Scientist: The target is nucleoid-associated protein E3J47_06365, from Bacteria candidate phyla.

Target sequence: MVRKLGEGIKRQEERVKNIMREAQKLQAKLLEELRKVKVEGSAGGGMVRIEMDGEQTVISVKIEPQILEDKDISMLEDLILAAFNDAKKKVTEETQESFKSITGFSIPT

Starting minibinder: SLVYSLINKYGAGGNGPPAKEEVKEIIKQLPDLSPEERKALIKQLKDMNEKLLGKDFPELKDLYDKGIDEIEKRANEIIDAQN

Predicted starting complex, target first:
């Protein structure tokens, strides 16, 4: 009786470990898709563009030379902030679309 | 980091079924656990999401937690259909 109970507990522990392993595989696949996400945020009709990856790392900043002719630093700073926030929004949206595609779930945000 | 470790261990190398099939396998196996074991496993999965994502990606963490909740809901529907 005691030995058979101990074997039952060990078998249940193996089932939990197997499910946890499957869940970890799923999480790794979702995280791999996160690393593939790349977006471009923009502001000022494209005069400032920021490329960002799924880990929210900024890859590049591109500024059209024409915006520099006015020498309005405050406006440039505002456009950079707007482009950065636009890039963050797009990363979030792309990540949610990837989650739906990979899992088959439609989960409201 | 923990994210890099998980990708190296499970991601690259093409091992295992597509993600949708892994979701189905998890849902299929949860009813085999006791209620206490299911509750503990769900907590462990959400704790992992918090550890990986909670600081830098809280919206993604919430999305993944909702996925875990959907898995649990579907497993409970299977359990209810068996009773």
């Amino acid at each position: 009786m005691v030995r058979k109970l101990g074997e039952g507990i060990k078998r249940q522990e193996e089932r939990v470990k197997n499910i946890m392993r499957e869940a970890q595989k799923l999480q790794a696949k979702l995280l791999e898709e996160l690393r593939k996400v790349k977006v471009e945020g923009s502001a000022g009709g494209g005069m400032v563009r920021i490329e960002m990856d799924g880990e929210q790392t900024v890859i590049s900043v591109k500024i059209e030379p024409q915006i520099l002719e006015d020498k309005d630093i405050s406006m440039l700073e505002d456009l950079i902030l707007a482009a950065f926030n636009d890039a963050k929004k797009k990363v979030t949206e792309e990540t949610q679309e990837s989650f739906k595609s990979i899992t088959g779930f439609s989960i409201p945000t | 980091s923990l994210v890099y470790s998980l990708i190296n261990k499970y991601g690259a190398g093409g091992n295992g079924p597509p993600a949708k099939e892994e979701v189905k396998e998890i849902i299929k196996q949860l009813p085999d656990l006791s209620p206490e074991e299911r509750k503990a496993l769900i907590k462990q999965l959400k704790d992992m999401n918090e550890k990986l994502l909670g600081k830098d990606f809280p919206e993604l963490k919430d999305l993944y937690d909702k996925g875990i909740d959907e898995i649990e809901k579907r497993a409970n529907e299977i359990i209810d259909a068996q009773n």

All structures and outcomes here are computed predictions, not measurements.

The first step is E70D, at a binder glutamate resting against target F105. Is that a predicted improvement or a regression?

Colleague: A large regression. The variant has no reliably predicted binding position. Aspartate keeps the charge but is one carbon shorter, so reach may matter here.

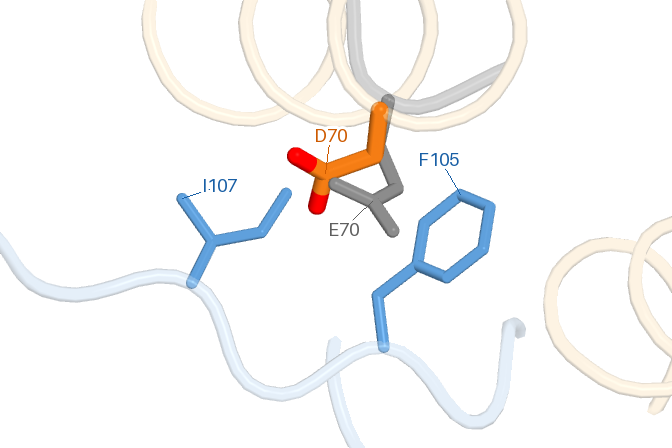
E70D overlaid on the earlier pose near target F105 and I107, with the old side chain gray, the new one orange and target residues blue. Each close-up shows one of several predicted models, with close polar atoms joined by dashes; the text goes by what most predictions agree on, which may be fewer bonds.

Scientist: Next come M48E, K66T and E70D. Binder M48 touches target Q24 and Q27, K66 target I107, and E70 target F105. Is this predicted to be a poorer binder?

Colleague: Yes, far poorer, with no dependable placement. E70D did that alone, so the other two mutations cannot be judged.

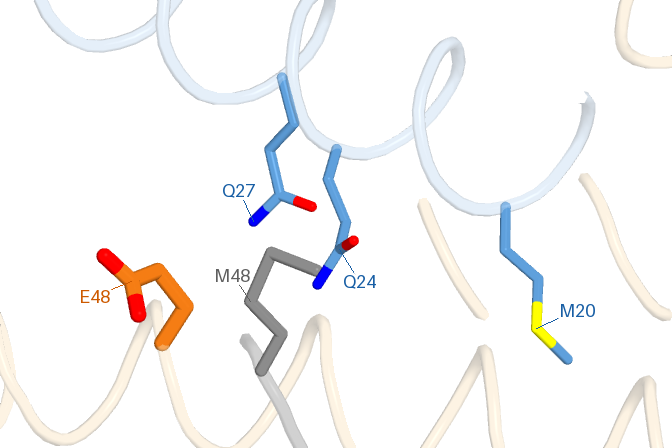
M48E with target M20, Q24 and Q27.

Scientist: Binder Q29, in helix 2, lies against target I19. Does Q29M reduce predicted binding?

Colleague: Yes, sharply. The complex is too uncertain for contacts to explain why, though glutamine's polar tip may supply something methionine cannot.

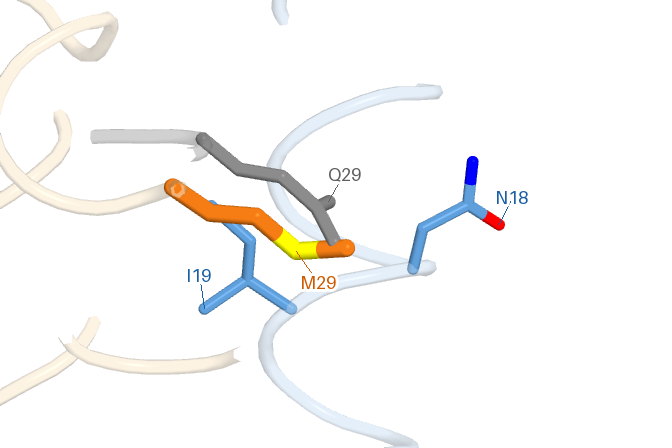
Q29M beside target N18 and I19.

Scientist: What would you expect from L63V? That helix 4 leucine meets target F99 and I107.

Colleague: Expect much weaker binding. No trustworthy arrangement emerges. Valine is shorter and less suited to helices, and either could matter.

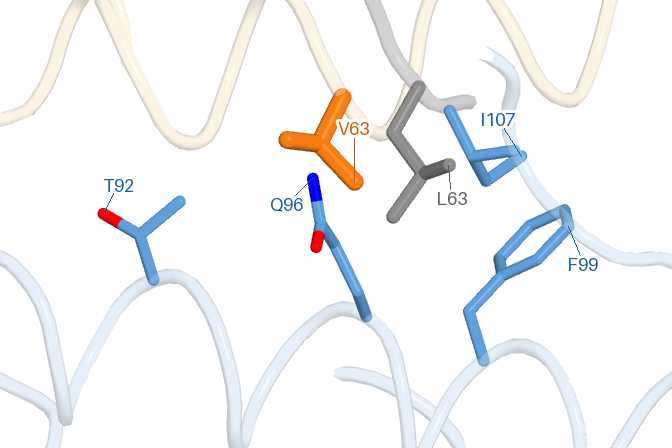
L63V with target T92, Q96, F99 and I107.

Scientist: Binder D32 grazes target Q12 and R15, L53 grazes target L31, and R74 leans on target F105. Would D32W, L53M and R74V together help or hurt?

Colleague: Hurt badly, in the prediction. The binder cannot be placed with confidence, and no single mutation can be blamed. The starting design remains the incumbent.

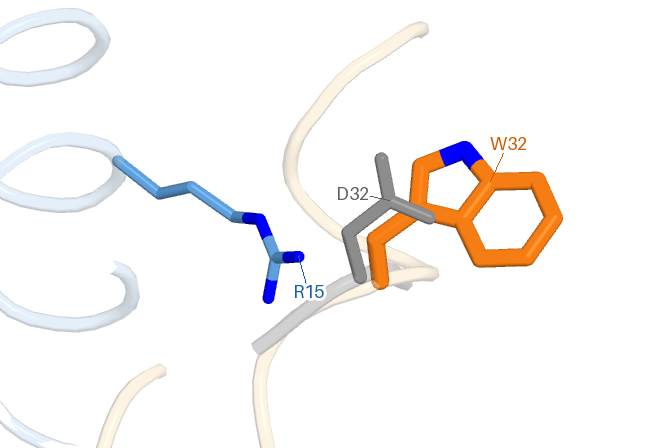
D32W overlaid on the earlier pose near target R15.

Scientist: Now G11A, M48E and Y64F. Binder G11 has no steady partner, M48 touches target Q24 and Q27, and Y64 touches target L30 and F99. Improvement or regression?

Colleague: A predicted improvement, and all three enter the incumbent. Binder A11 still lacks a steady contact, E48 hydrogen-bonds to target Q24, and F64 meets target Q27, L30, L31, L34 and F99. Losing the hydroxyl may let the ring settle into this largely hydrophobic patch, but the credit cannot be divided.

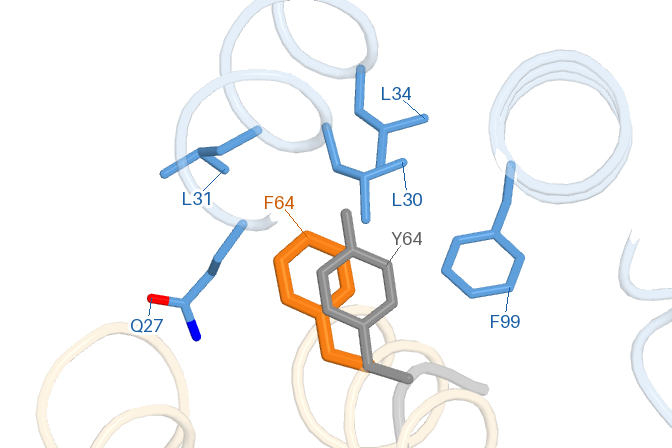
Y64F among target Q27, L30, L31, L34 and F99.

Scientist: In this incumbent, binder L63 still touches target F99 and I107. Does L63V make a poorer binder here?

Colleague: Yes, it is predicted to be poorer. Valine keeps target F99 but loses I107, suggesting too little reach, even though binder E37 gains a hydrogen bond to target Q12.

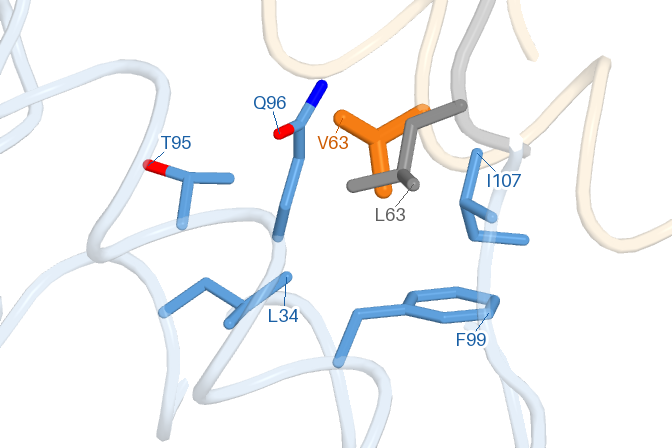
L63V near target T95, Q96, F99 and I107.

Scientist: Binder E22, in helix 2, forms a salt bridge with target K29. Does E22L reduce binding?

Colleague: No, it increases predicted binding and is kept. Leucine lies against target K25, L26 and K29, while binder D32 gains a backbone hydrogen bond to target Q12. Lysines have long hydrocarbon stems, which probably suit leucine. Removing a negative charge near the target's own E22 may also help.

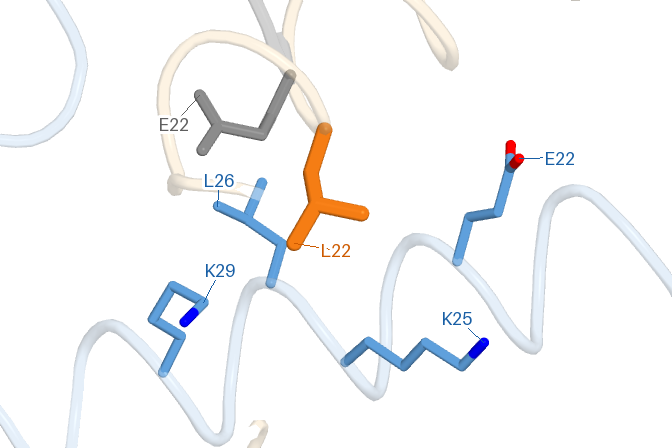
Binder E22L with target E22, K25, L26 and K29.

Scientist: What would you expect from K66T, where the helix 4 lysine touches target I107?

Colleague: Expect roughly unchanged binding, so the incumbent stays. Threonine still touches target I107, though binder D32 loses its backbone bond to target Q12. The lysine's charge seems dispensable.

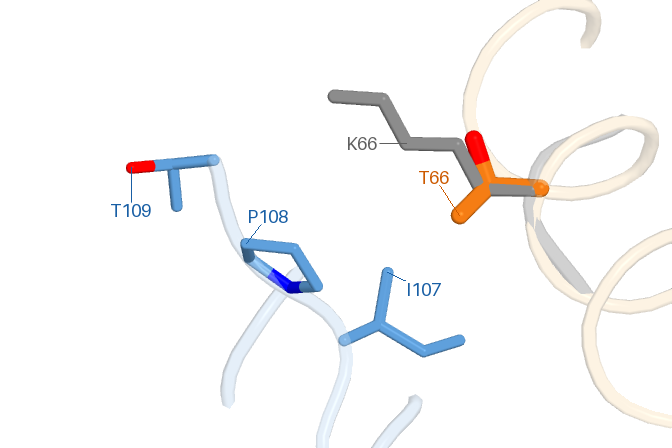
K66T beside target I107, P108 and T109.

Scientist: Binder L63 now contacts target T95, Q96 and F99. Would L63V help or hurt in this setting?

Colleague: Hurt, by the prediction. Valine loses target T95, and binder F64 loses target L34. New contacts elsewhere, including hydrogen bonds to target I102 and Q12, apparently do not make up for the shorter side chain.

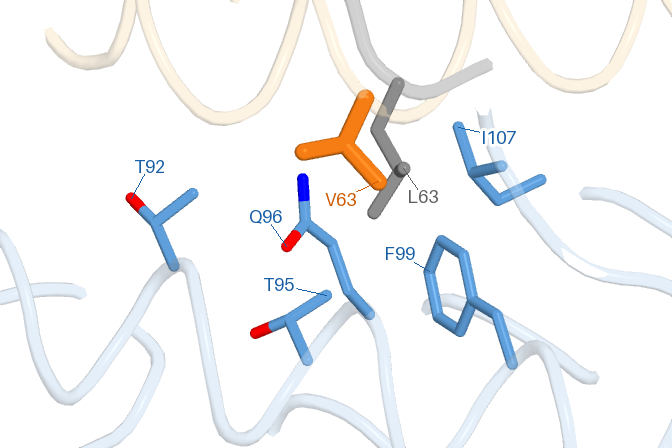
L63V with target T95, Q96 and F99.

Scientist: Binder E59, in helix 4, hydrogen-bonds to target Q56. Is E59L an improvement or a regression?

Colleague: A predicted improvement, and it is carried forward. Leucine rests against target loop residues E55 and Q56, with a backbone hydrogen bond to E55. A neutral side chain plausibly sits more easily beside that acid. Contacts shift elsewhere too: binder A11 gains target A28, for example, while binder L33 loses target R15.

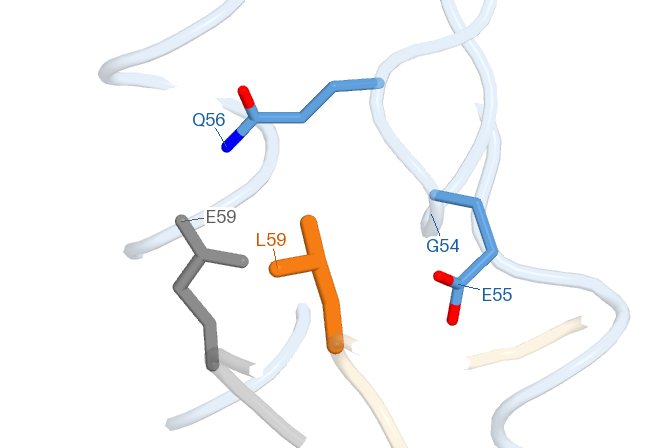
E59L beside target G54, E55 and Q56.

Scientist: Next are I7K, L59E and G67I. Binder I7 touches target L31, E32 and R35, L59 holds that loop, and G67 skims target F99, F105 and I107. Is this a poorer binder?

Colleague: Yes, poorer as modelled. Binder K7 puts a positive charge near target R35, and E59 gives up the loop, only brushing target T92. Binder Y10 also loses its hydrogen bond to target Q24. Binder I67 does reach target L30, F99, F105 and I107. Repulsion and the lost loop contacts are plausible causes, but neither is isolated.

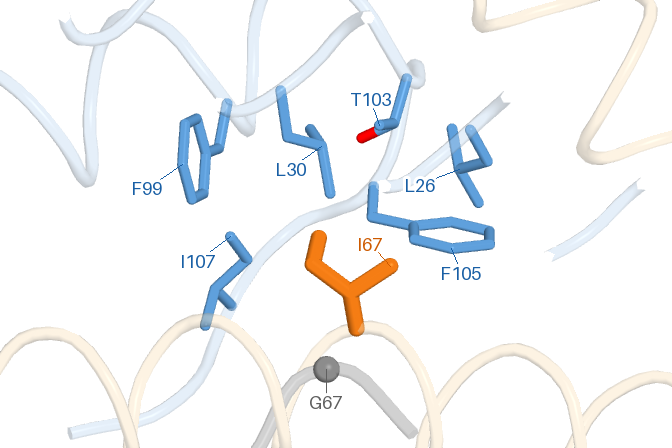
G67I among target L30, F99, F105 and I107.

Scientist: Binder loop residue P17 makes a backbone hydrogen bond to target K29. Does P17W reduce binding?

Colleague: Yes, predicted binding falls. Tryptophan finds no lasting contact, and binder L22 also loses target K29. Proline's rigidity may hold the loop in a shape that supports both interactions.

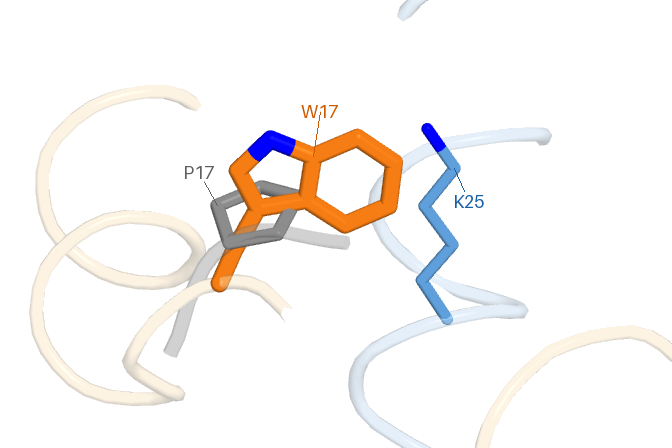
P17W near target K25.

Scientist: What would you expect from K66W, replacing the binder lysine that touches target I107?

Colleague: Expect weaker binding, likely. Tryptophan contacts target F99 and F105 instead. Despite some gains elsewhere, binder L30, L45 and L53 lose target I19, A23 and L31, respectively, so the bulky ring may shift the wider fit.

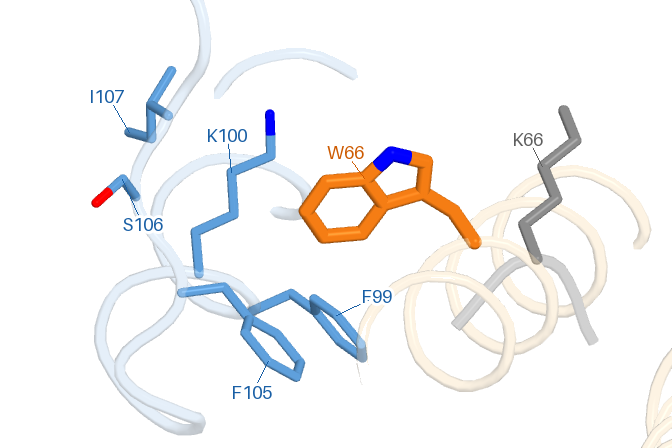
K66W with target F99, F105 and I107.

Scientist: Would L22H, F64Y and G67I help or hurt? Binder L22 touches target E22, K25, L26 and K29; F64 touches target Q27, L30 and L31; and G67 skims target F99, F105 and I107.

Colleague: They are predicted to hurt greatly. Binder H22 hydrogen-bonds to target E22 but loses K29, binder Y64 loses target L31, and binder I67 meets target L30, F99 and I107. Added polarity at two hydrophobic contacts may be costly, or isoleucine may crowd the interface. This step cannot separate them.

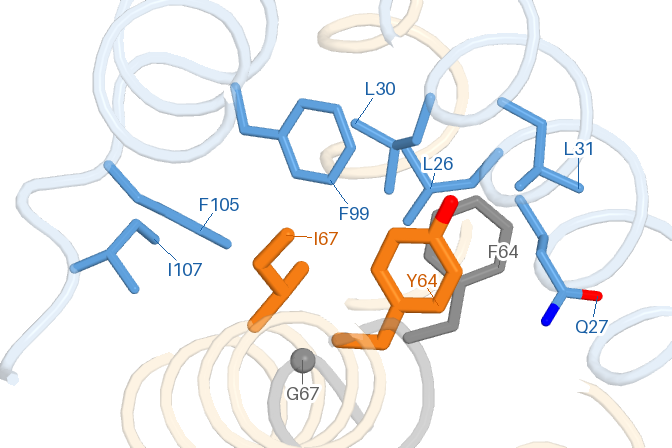
F64Y and G67I near target Q27, L30, L31, F99 and I107.

Scientist: Binder D32, at the end of helix 2, only brushes target R15. Is D32Q an improvement or a regression?

Colleague: Neither; predicted binding is on par, and the incumbent stays. Glutamine lies against target R15 and hydrogen-bonds to it. At the interface's edge, that bond may simply replace one with water.

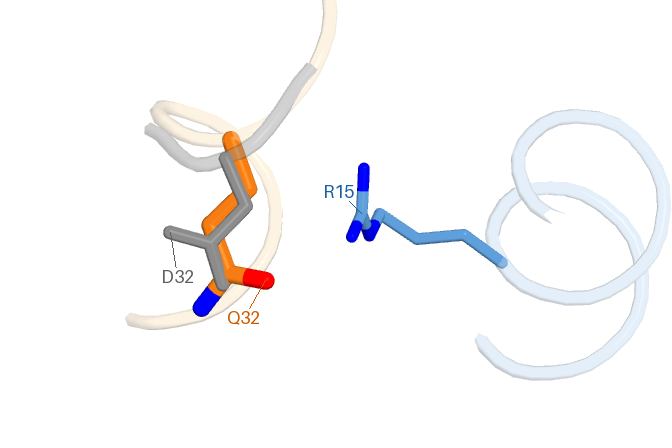
D32Q beside target R15.

Scientist: Which design is best overall?

Colleague: The one carrying G11A, E22L, M48E, E59L and Y64F. It is predicted to bind far better than the start, with a confidently modelled interface.

Final sequence: SLVYSLINKYAAGGNGPPAKELVKEIIKQLPDLSPEERKALIKQLKDENEKLLGKDFPLLKDLFDKGIDEIEKRANEIIDAQN

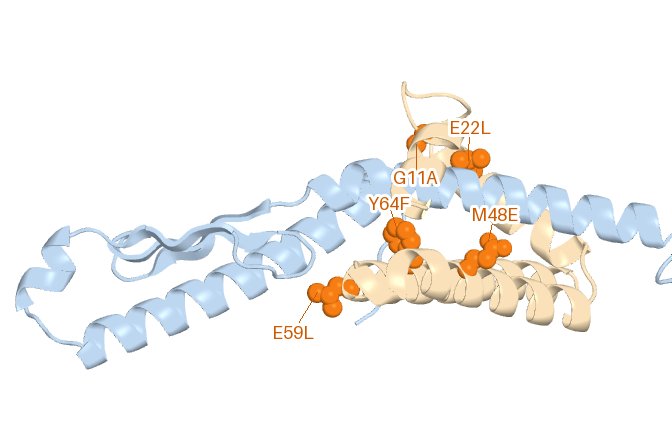
The final complex, with the target pale blue, the binder pale orange and side chains that differ from the start as orange spheres.

Scientist: What does this target want from a binder?

Colleague: The predictions favor hydrophobic side chains of fitting size. The clearest cases are leucines at binder position 22, against target K25, L26 and K29; at 59, against target E55 and Q56; and at 63, against target F99. Binder F64, E48 and A11 are favored as a group, with the ring on target L30 and L31 and the glutamate bonding to target Q24.

Around these, the predictions favor keeping binder P17 for its backbone bond to target K29, Q29 for a polar tip that bonds to target E22 in the final design, and E70 for its reach to target F105. Binder I7 on target L31, and binder L41 and L45 on target M20, add hydrophobic contact, though none is tested alone.

They argue against shortening binder positions 63 or 70, methionine at 29, and tryptophan at 17 or 66. Less certainly, they discourage a positive charge beside target R35 and polar groups at binder positions 22 and 64. Extra contacts alone do not ensure better predicted binding, so the fit of the whole interface has to be weighed.